Side-chain requirements of a minibinder against a gammaproteobacterial acyltransferase

The target is an acyltransferase from Gammaproteobacteria, or possibly one domain of it: MSLDDDLLNAELGETNDVFRLSRVGELKLASYRMFAQAKKTIDIFSYDLDPRVLSDREIEQAVLTLVKRSRHSRVRMLVFETTALQGVDHRLISLLQSFSSYITLKVLSKNYQTIPFSFYLVDDAGLIYRSNHNELETQVFFNEKLKVKDYQKQFDEMWEQSRIASEFRTLGI

The starting design is a minibinder of 67 residues: MNLSPEERKYYKEIAEKATDLEKARQRYDEVKAAKDNASADDDALLALEVEVLKAGIKLNRVVRSAQ

Predicted complex (target, then binder):
């Protein structure tokens, strides 16, 4: 049974196996599989939305499916840096501009200094964790409610303190 | 120039929270470096990340309360 097969069979909120990844294809697949199972929220804490990973057709479709699932669905993207996002086609930025009532991008204060790690939270159980945003080393938890609750609390506090990325805001019609 | 009691408290709080953040970052960096040598626990690294986030939140809260 390959790692890819195990990821394809993993169930959000049920699979207790911890997956350790080191390749971009594995990270894309894990992110897609977890995001595709989201029923309420996807929260992304990332340095710059890493286009090599997150600007992916399948991940975009998973996010789109979530926002179409319910008017209460939310996708929150909190980044440290937006410079690399300006002037490029990032699939999640394009989606933000089409679904601004459901998808929000904020920028973390520079007072935090550069934080080397990133993580993605899905509903109340899913955690994808990268120890260094310049590296592909990743741990994936499909059912880790205690860790998710702890990370969710910190994400919410950081989110409340952060500014909306007005440089990507959709202007009124 | 004489600092008011409020200004003195503010700069003291900033220095304390910035030190707390720096210490949390140093502990994270040490565990991350040791992990590459198979001597650190993955769960320890995850817990130290939460502590880095907490320290950053506290520092930023002090800065924002003065604005």
């Amino acid at each position: 049974m390959s790692l890819d097969d195990d990821l394809l069979n993993a169930e959000l909120g049920e699979t207790n196996d911890v997956f350790r990844l080191s390749r971009v294809g594995e990270l894309k697949l894990a992110s897609y599989r977890m995001f595709a199972q989201a029923k309420k929220t996807i929260d992304i804490f990332s340095y710059d939305l890493d286009p090599r990973v997150l600007s992916d057709r399948e991940i975009e479709q998973a996010v789109l499916t979530l926002v179409k699932r319910s008017r209460h669905s939310r996708v929150r993207m909190l980044v440290f840096e937006t410079t690399a996002l300006q002037g490029v086609d990032h699939r999640l930025i394009s989606l933000l501009q089409s679904f601004s009532s459901y998808i929000t991008l904020k920028v973390l204060s520079k007072n935090y200094q550069t934080i080397p790690f990133s993580f993605y939270l899905v509903d109340d159980a899913g955690l994808i964790y990268r120890s260094n945003h310049n590296e592909l080393e990743t741990q994936v938890f499909f059912n880790e409610k205690l860790k998710v609750k702890d990370y969710q609390k910190q994400f919410d506090e950081m989110w409340e303190q952060s500014r909306i990325a007005s440089e990507f805001r959709t202007l009124g019609i | 120039m004489n600092l008011s009691p409020e200004e003195r408290k503010y700069y003291k709080e900033i220095a304390e929270k910035a030190t707390d953040l720096e210490k949390a970052r140093q502990r994270y960096d040490e565990v991350k470096a040791a992990k590459d040598n198979a001597s650190a626990d993955d769960d320890a690294l995850l817990a130290l990340e939460v502590e880095v986030l907490k320290a950053g939140i506290k520092l930023n809260r002090v800065v924002r309360s003065a604005q």

The site centres on a hydrophobic, largely aromatic surface formed by target F117 in a loop, F119, Y129 and F141 in strands, and Y151 and M158 in a helical stretch. The binder's second helix lays L46, V50, L53 and I57 across it, while binder D42, D43 and R61 form salt bridges with target R20, K147 and E157, respectively. The first helix meets the target loops around P116 and S131. All structures and binding effects described here are computed predictions, not measurements. Every swap is made in the binder, on the running best, which is initially the starting design.

(1) Y28→F yields a binder predicted to grip the target about as firmly as the running best. In the first helix, Y28 rests against target P116 and F117 and hydrogen-bonds to the backbone of S131. Phenylalanine keeps only the F117 contact, which suggests that the hydroxyl contributes little at this stage. The swap is not kept.

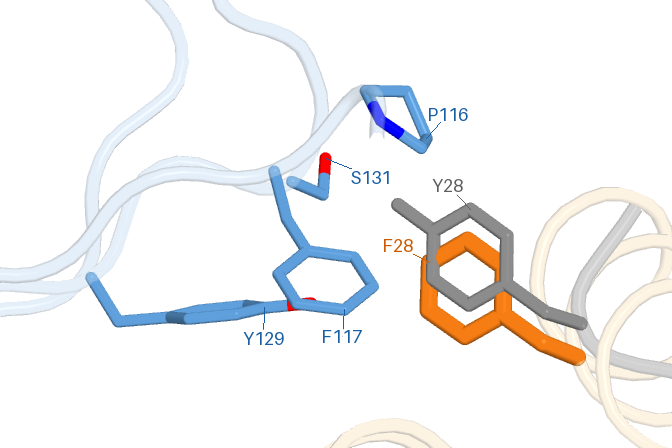
Y28→F, with the old side chain in gray, the new one in orange, and target P116, F117, Y129 and S131 in blue. Here and below, any dashes link polar atoms that lie close in one sampled model; some don't hold up in repeat predictions, and the text doesn't count them.

(2) The Y28→N mutant, set against the running best, is a weaker binder in the prediction. A short amide replaces the ring that lies on target P116 and F117, and the mutant cannot be placed reliably on the target. Since phenylalanine is tolerated, the aromatic ring appears to be the important part of Y28, which stays.

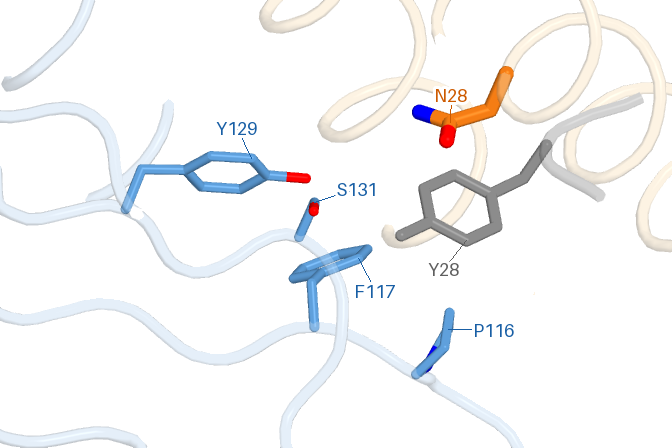
Y28→N beside target P116, F117, Y129 and S131.

(3) Of the running best and the mutant carrying L53→V and R64→S, the better predicted binder is the running best. Both positions lie in the second helix, where L53 sits among target F117, F119, Q154 and M158, and R64 touches target Q161 and hydrogen-bonds to its backbone. The shorter replacements may weaken either attachment, but the mutant's binding mode is uncertain and their effects cannot be separated.

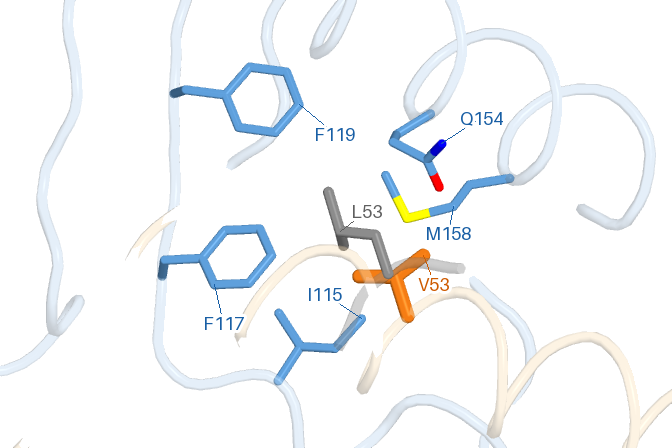
L53→V among target I115, F117, F119, Q154 and M158.

(4) As a variant of the running best, L45→I with K54→P is expected to bind more weakly. In the second helix, L45 only grazes target Y129, while K54 lies against target Q154. No dependable complex emerges for the mutant. Proline lacks the backbone amide hydrogen that a helix relies on and is a plausible cause, although the isoleucine may also contribute.

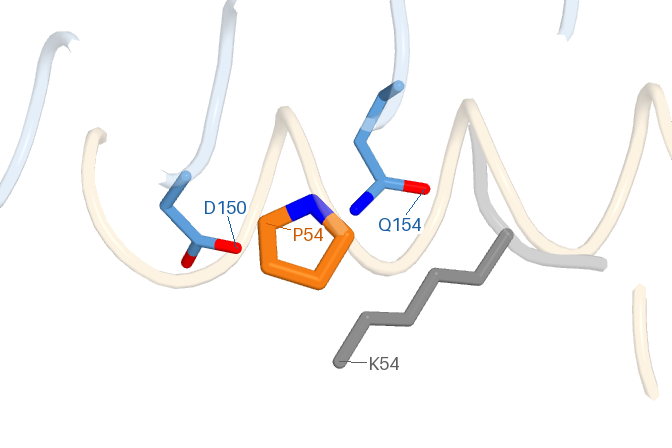
K54→P, overlaid on the earlier design's pose, near target D150 and Q154.

(5) With L45→Q, predicted affinity for the target worsens. The leucine's marginal contact with target Y129 hardly explains this, and the glutamine's contacts cannot be established. A hydrophobic residue here may support the binder's own fold, and L45 is retained.

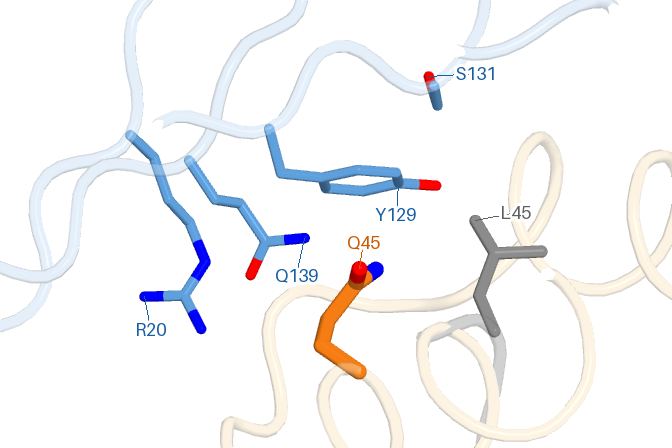
L45→Q, overlaid on the earlier design's pose, with target R20, Y129, S131 and Q139.

(6) The K35→F mutant is computed to bind less tightly than the running best. K35, in the loop between the binder's helices, forms a salt bridge with target E137. The mutant's placement is unresolved, but phenylalanine cannot pair with a carboxylate and probably suits this polar edge poorly. The lysine stays.

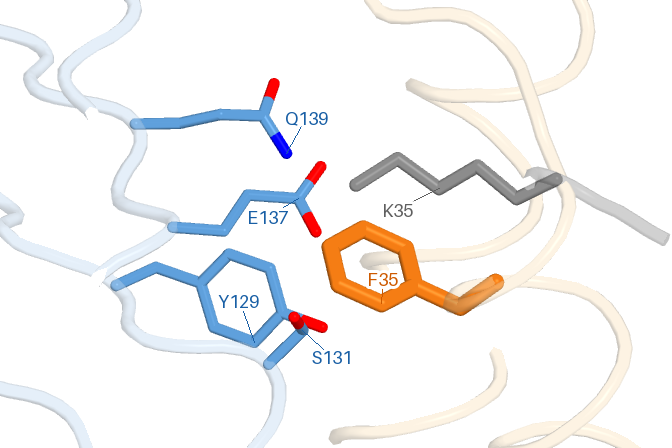
K35→F, overlaid on the earlier design's pose, with target Y129, S131, E137 and Q139.

(7) L21→S yields a binder whose modelled grip is less firm than that of the running best. L21, in the first helix, merely brushes target N111, and the mutant gives no trustworthy arrangement, so the contacts leave the result unexplained. The loss of nonpolar bulk is one possible reason.

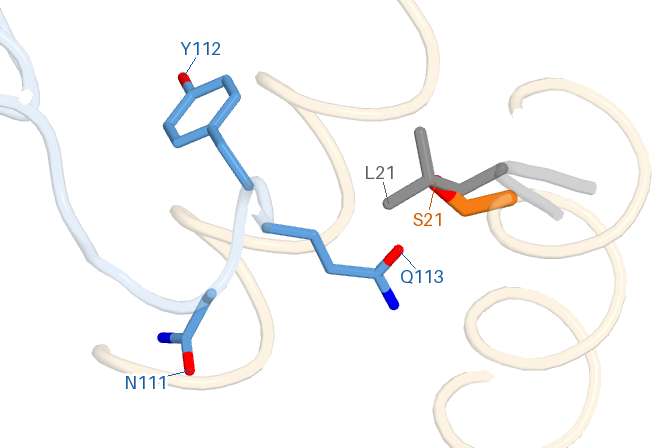
L21→S, overlaid on the earlier design's pose, near target N111, Y112 and Q113.

(8) The mutant combining E22→W and L46→N, set against the running best, is a weaker predicted binder. E22, in the first helix, has no lasting contact with the target, whereas L46 nestles against target Y129, F141 and K147. A polar amide on that largely aromatic patch is the likelier cause, though the swaps come together and the mutant's orientation is uncertain. Neither is kept.

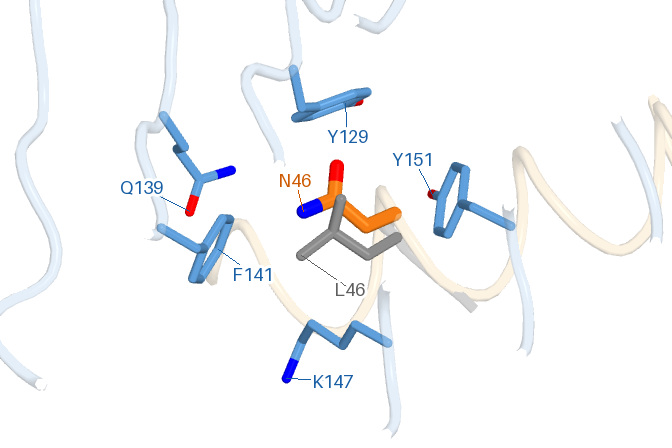
L46→N, overlaid on the earlier design's pose, with target Y129, F141, K147 and Y151.

(9) Between the running best and the L53→F mutant, the better binder is predicted to be the running best. Leucine fits among target F117, F119, Q154 and M158, while the mutant has no well-defined binding mode. The rigid ring may be too large for this space, which would make shape as important here as hydrophobicity.

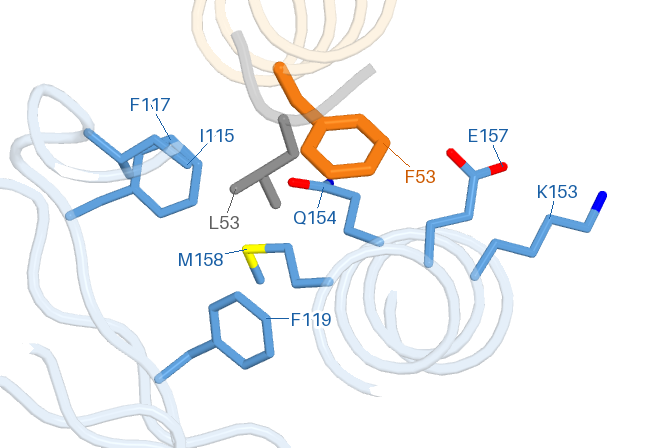
L53→F among target F117, F119, Q154, E157 and M158.

(10) As a variant of the running best, E49→Q is modelled as a roughly equivalent binder. E49, in the second helix, lies against target F117 and Y129 and hydrogen-bonds to Y129 and Y151. Glutamine touches all three rings but keeps only the bond to Y151, and binder Y28 gains contact with target Y129. Removing the charge at similar size appears to matter little, and the swap is not adopted.

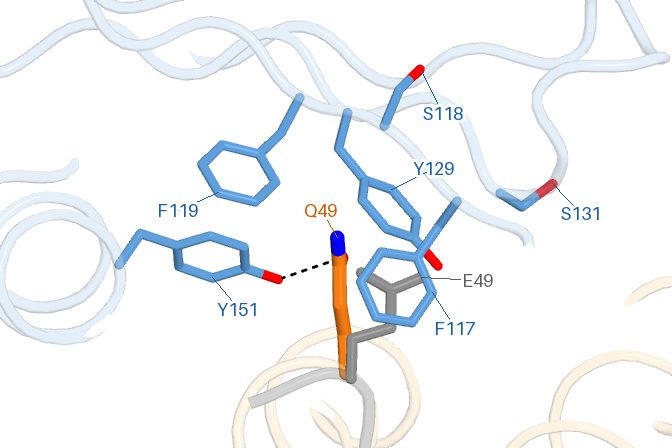
E49→Q beside target F117, F119, Y129 and Y151.

(11) With L21→F, predicted affinity for the target improves. Where leucine only skims target N111, phenylalanine settles against target Y112 and I115. Binder R25 trades its hydrogen bond to the backbone of target T114 for packing on that residue, and binder I57 loses contact with target Y112. The larger ring seems to anchor the first helix on nonpolar loop surface, consistent with serine's poorer result. This mutant becomes the running best.

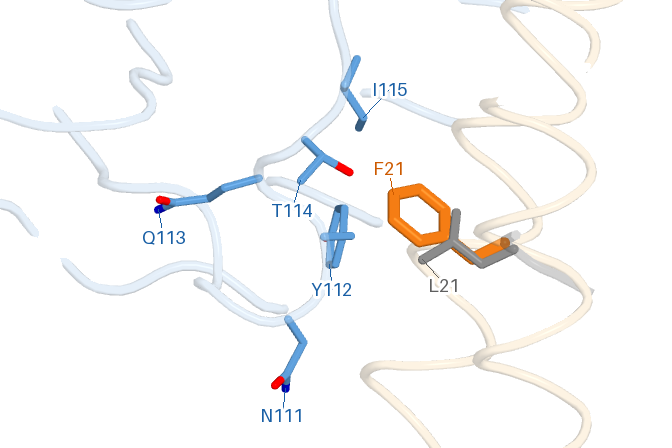
L21→F beside target N111, Y112, T114 and I115.

(12) The E49→G mutant is predicted to bind far more tightly than the running best. Glycine gives up the hydrogen bonds to target Y129 and Y151 and scarcely reaches those rings or F117. Binder L53, however, gains contact with target I115 and Y151, and binder V50 gains a backbone hydrogen bond to target Y151 while leaving D150. Since glutamine changes little, the likely benefit is the removal of a bulky polar side chain, which lets the helix seat better despite glycine's low helix propensity. G49 joins F21 in the running best.

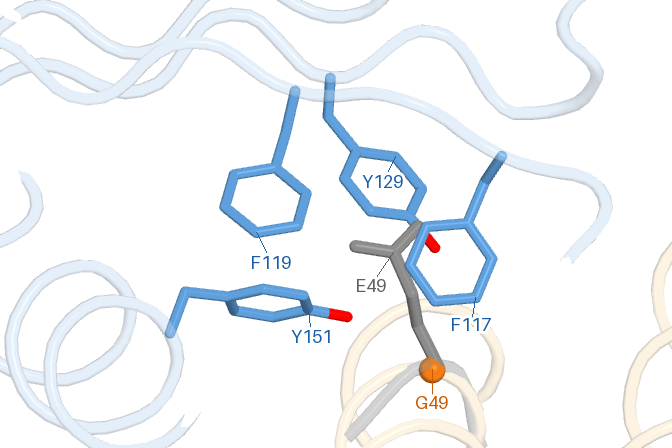
E49→G beside target F117, F119, Y129 and Y151.

(13) Y28→N, now made alongside F21 and G49, yields a binder expected to grip far less firmly than the running best. Here Y28 covers target P116 and F117 and hydrogen-bonds to Y129 and the S131 backbone, whereas asparagine makes only glancing contacts. Among other shifts, binder V50 loses its bond to target Y151, binder V52 leaves target I115, and binder D43 approaches the like charge of target E144. The ring seems to help position the wider interface, and it is retained.

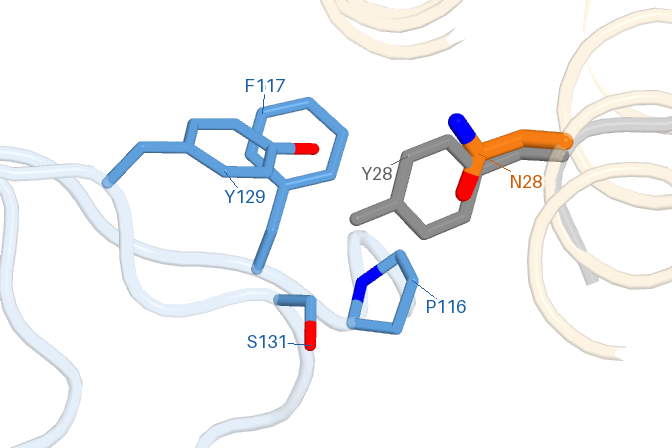
Y28→N with target P116, F117, Y129 and S131.

(14) The L46→S mutant, set against the running best, is computed to be a weaker binder. Serine keeps the backbone hydrogen bond to target Y151 and adds a bond to K147, but forfeits leucine's packing against Y129, F141, K147 and Y151. The new bond apparently cannot replace the buried nonpolar surface, in line with the earlier mutant containing L46→N. Leucine stays.

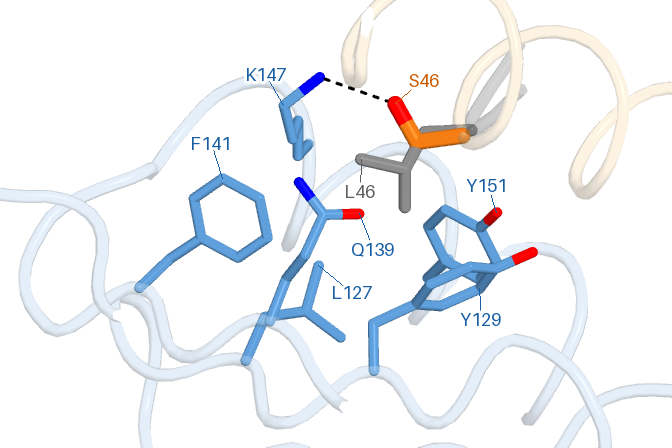
L46→S among target Y129, F141, K147 and Y151.

(15) Of the running best and the D29→F mutant, neither is the clearly better predicted binder. In the first helix, phenylalanine turns a faint contact with target P116 into a steady one, and binder R25 gains hydrogen bonds to target T114. These additions bring no evident benefit, for reasons the contacts do not reveal, and D29 remains.

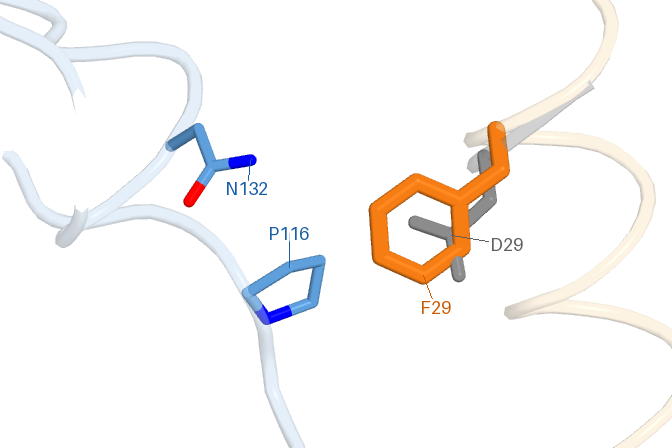
D29→F near target P116 and N132.

(16) As a variant of the running best, D36→G with A66→G is a stronger predicted binder, and both swaps are kept. Neither loop position 36 nor position 66 in the second helix contacts the target steadily, before or after. Elsewhere, binder K32 and N37 gain contacts with target N132 and R20, respectively, and binder D42 shifts from target Q139 to F141. A more flexible loop might allow these adjustments, but neither swap can be credited alone.

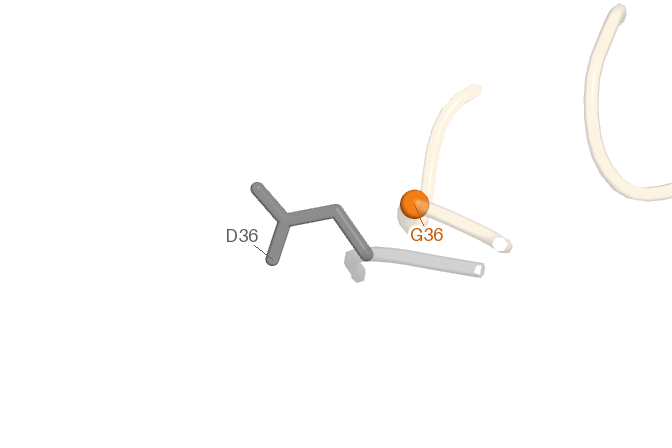
D36→G, with no target residue close enough to be drawn.

The best design overall carries L21→F, D36→G, E49→G and A66→G. Its interface is confidently modelled, and its predicted binding is far stronger than that of the start. Its sequence is: MNLSPEERKYYKEIAEKATDFEKARQRYDEVKAAKGNASADDDALLALGVEVLKAGIKLNRVVRSGQ

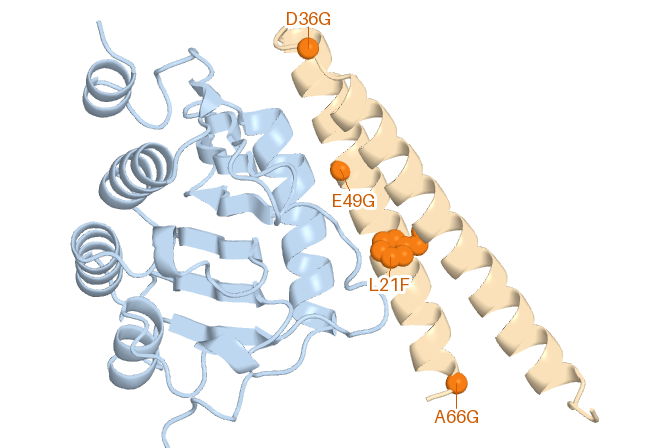
The whole final complex, with the target in pale blue, the binder in pale orange, and the side chains that differ from the start as orange spheres.

The predictions favor a binder whose second helix lies closely on the target's aromatic surface. That means leucine at 46 against target Y129, F141 and Y151, leucine at 53 against target F117, F119 and M158, and glycine between them at 49, where making room appears to be worth more than hydrogen bonding. On the first helix they favor aromatic rings at 21, facing target Y112 and I115, and at 28, facing target P116 and F117. Around this core, the modelled complex pairs binder K32, D42, D43 and R61 with opposite charges and has binder N60 hydrogen-bonding to target S109, N111 and Q161, although no swap tests these positions. Glycines at 36 and 66 are favored as a pair. The predictions argue against small polar residues at 21, 28 and 46, glutamine at 45, phenylalanine at 35 or 53 and, less certainly, proline within the second helix.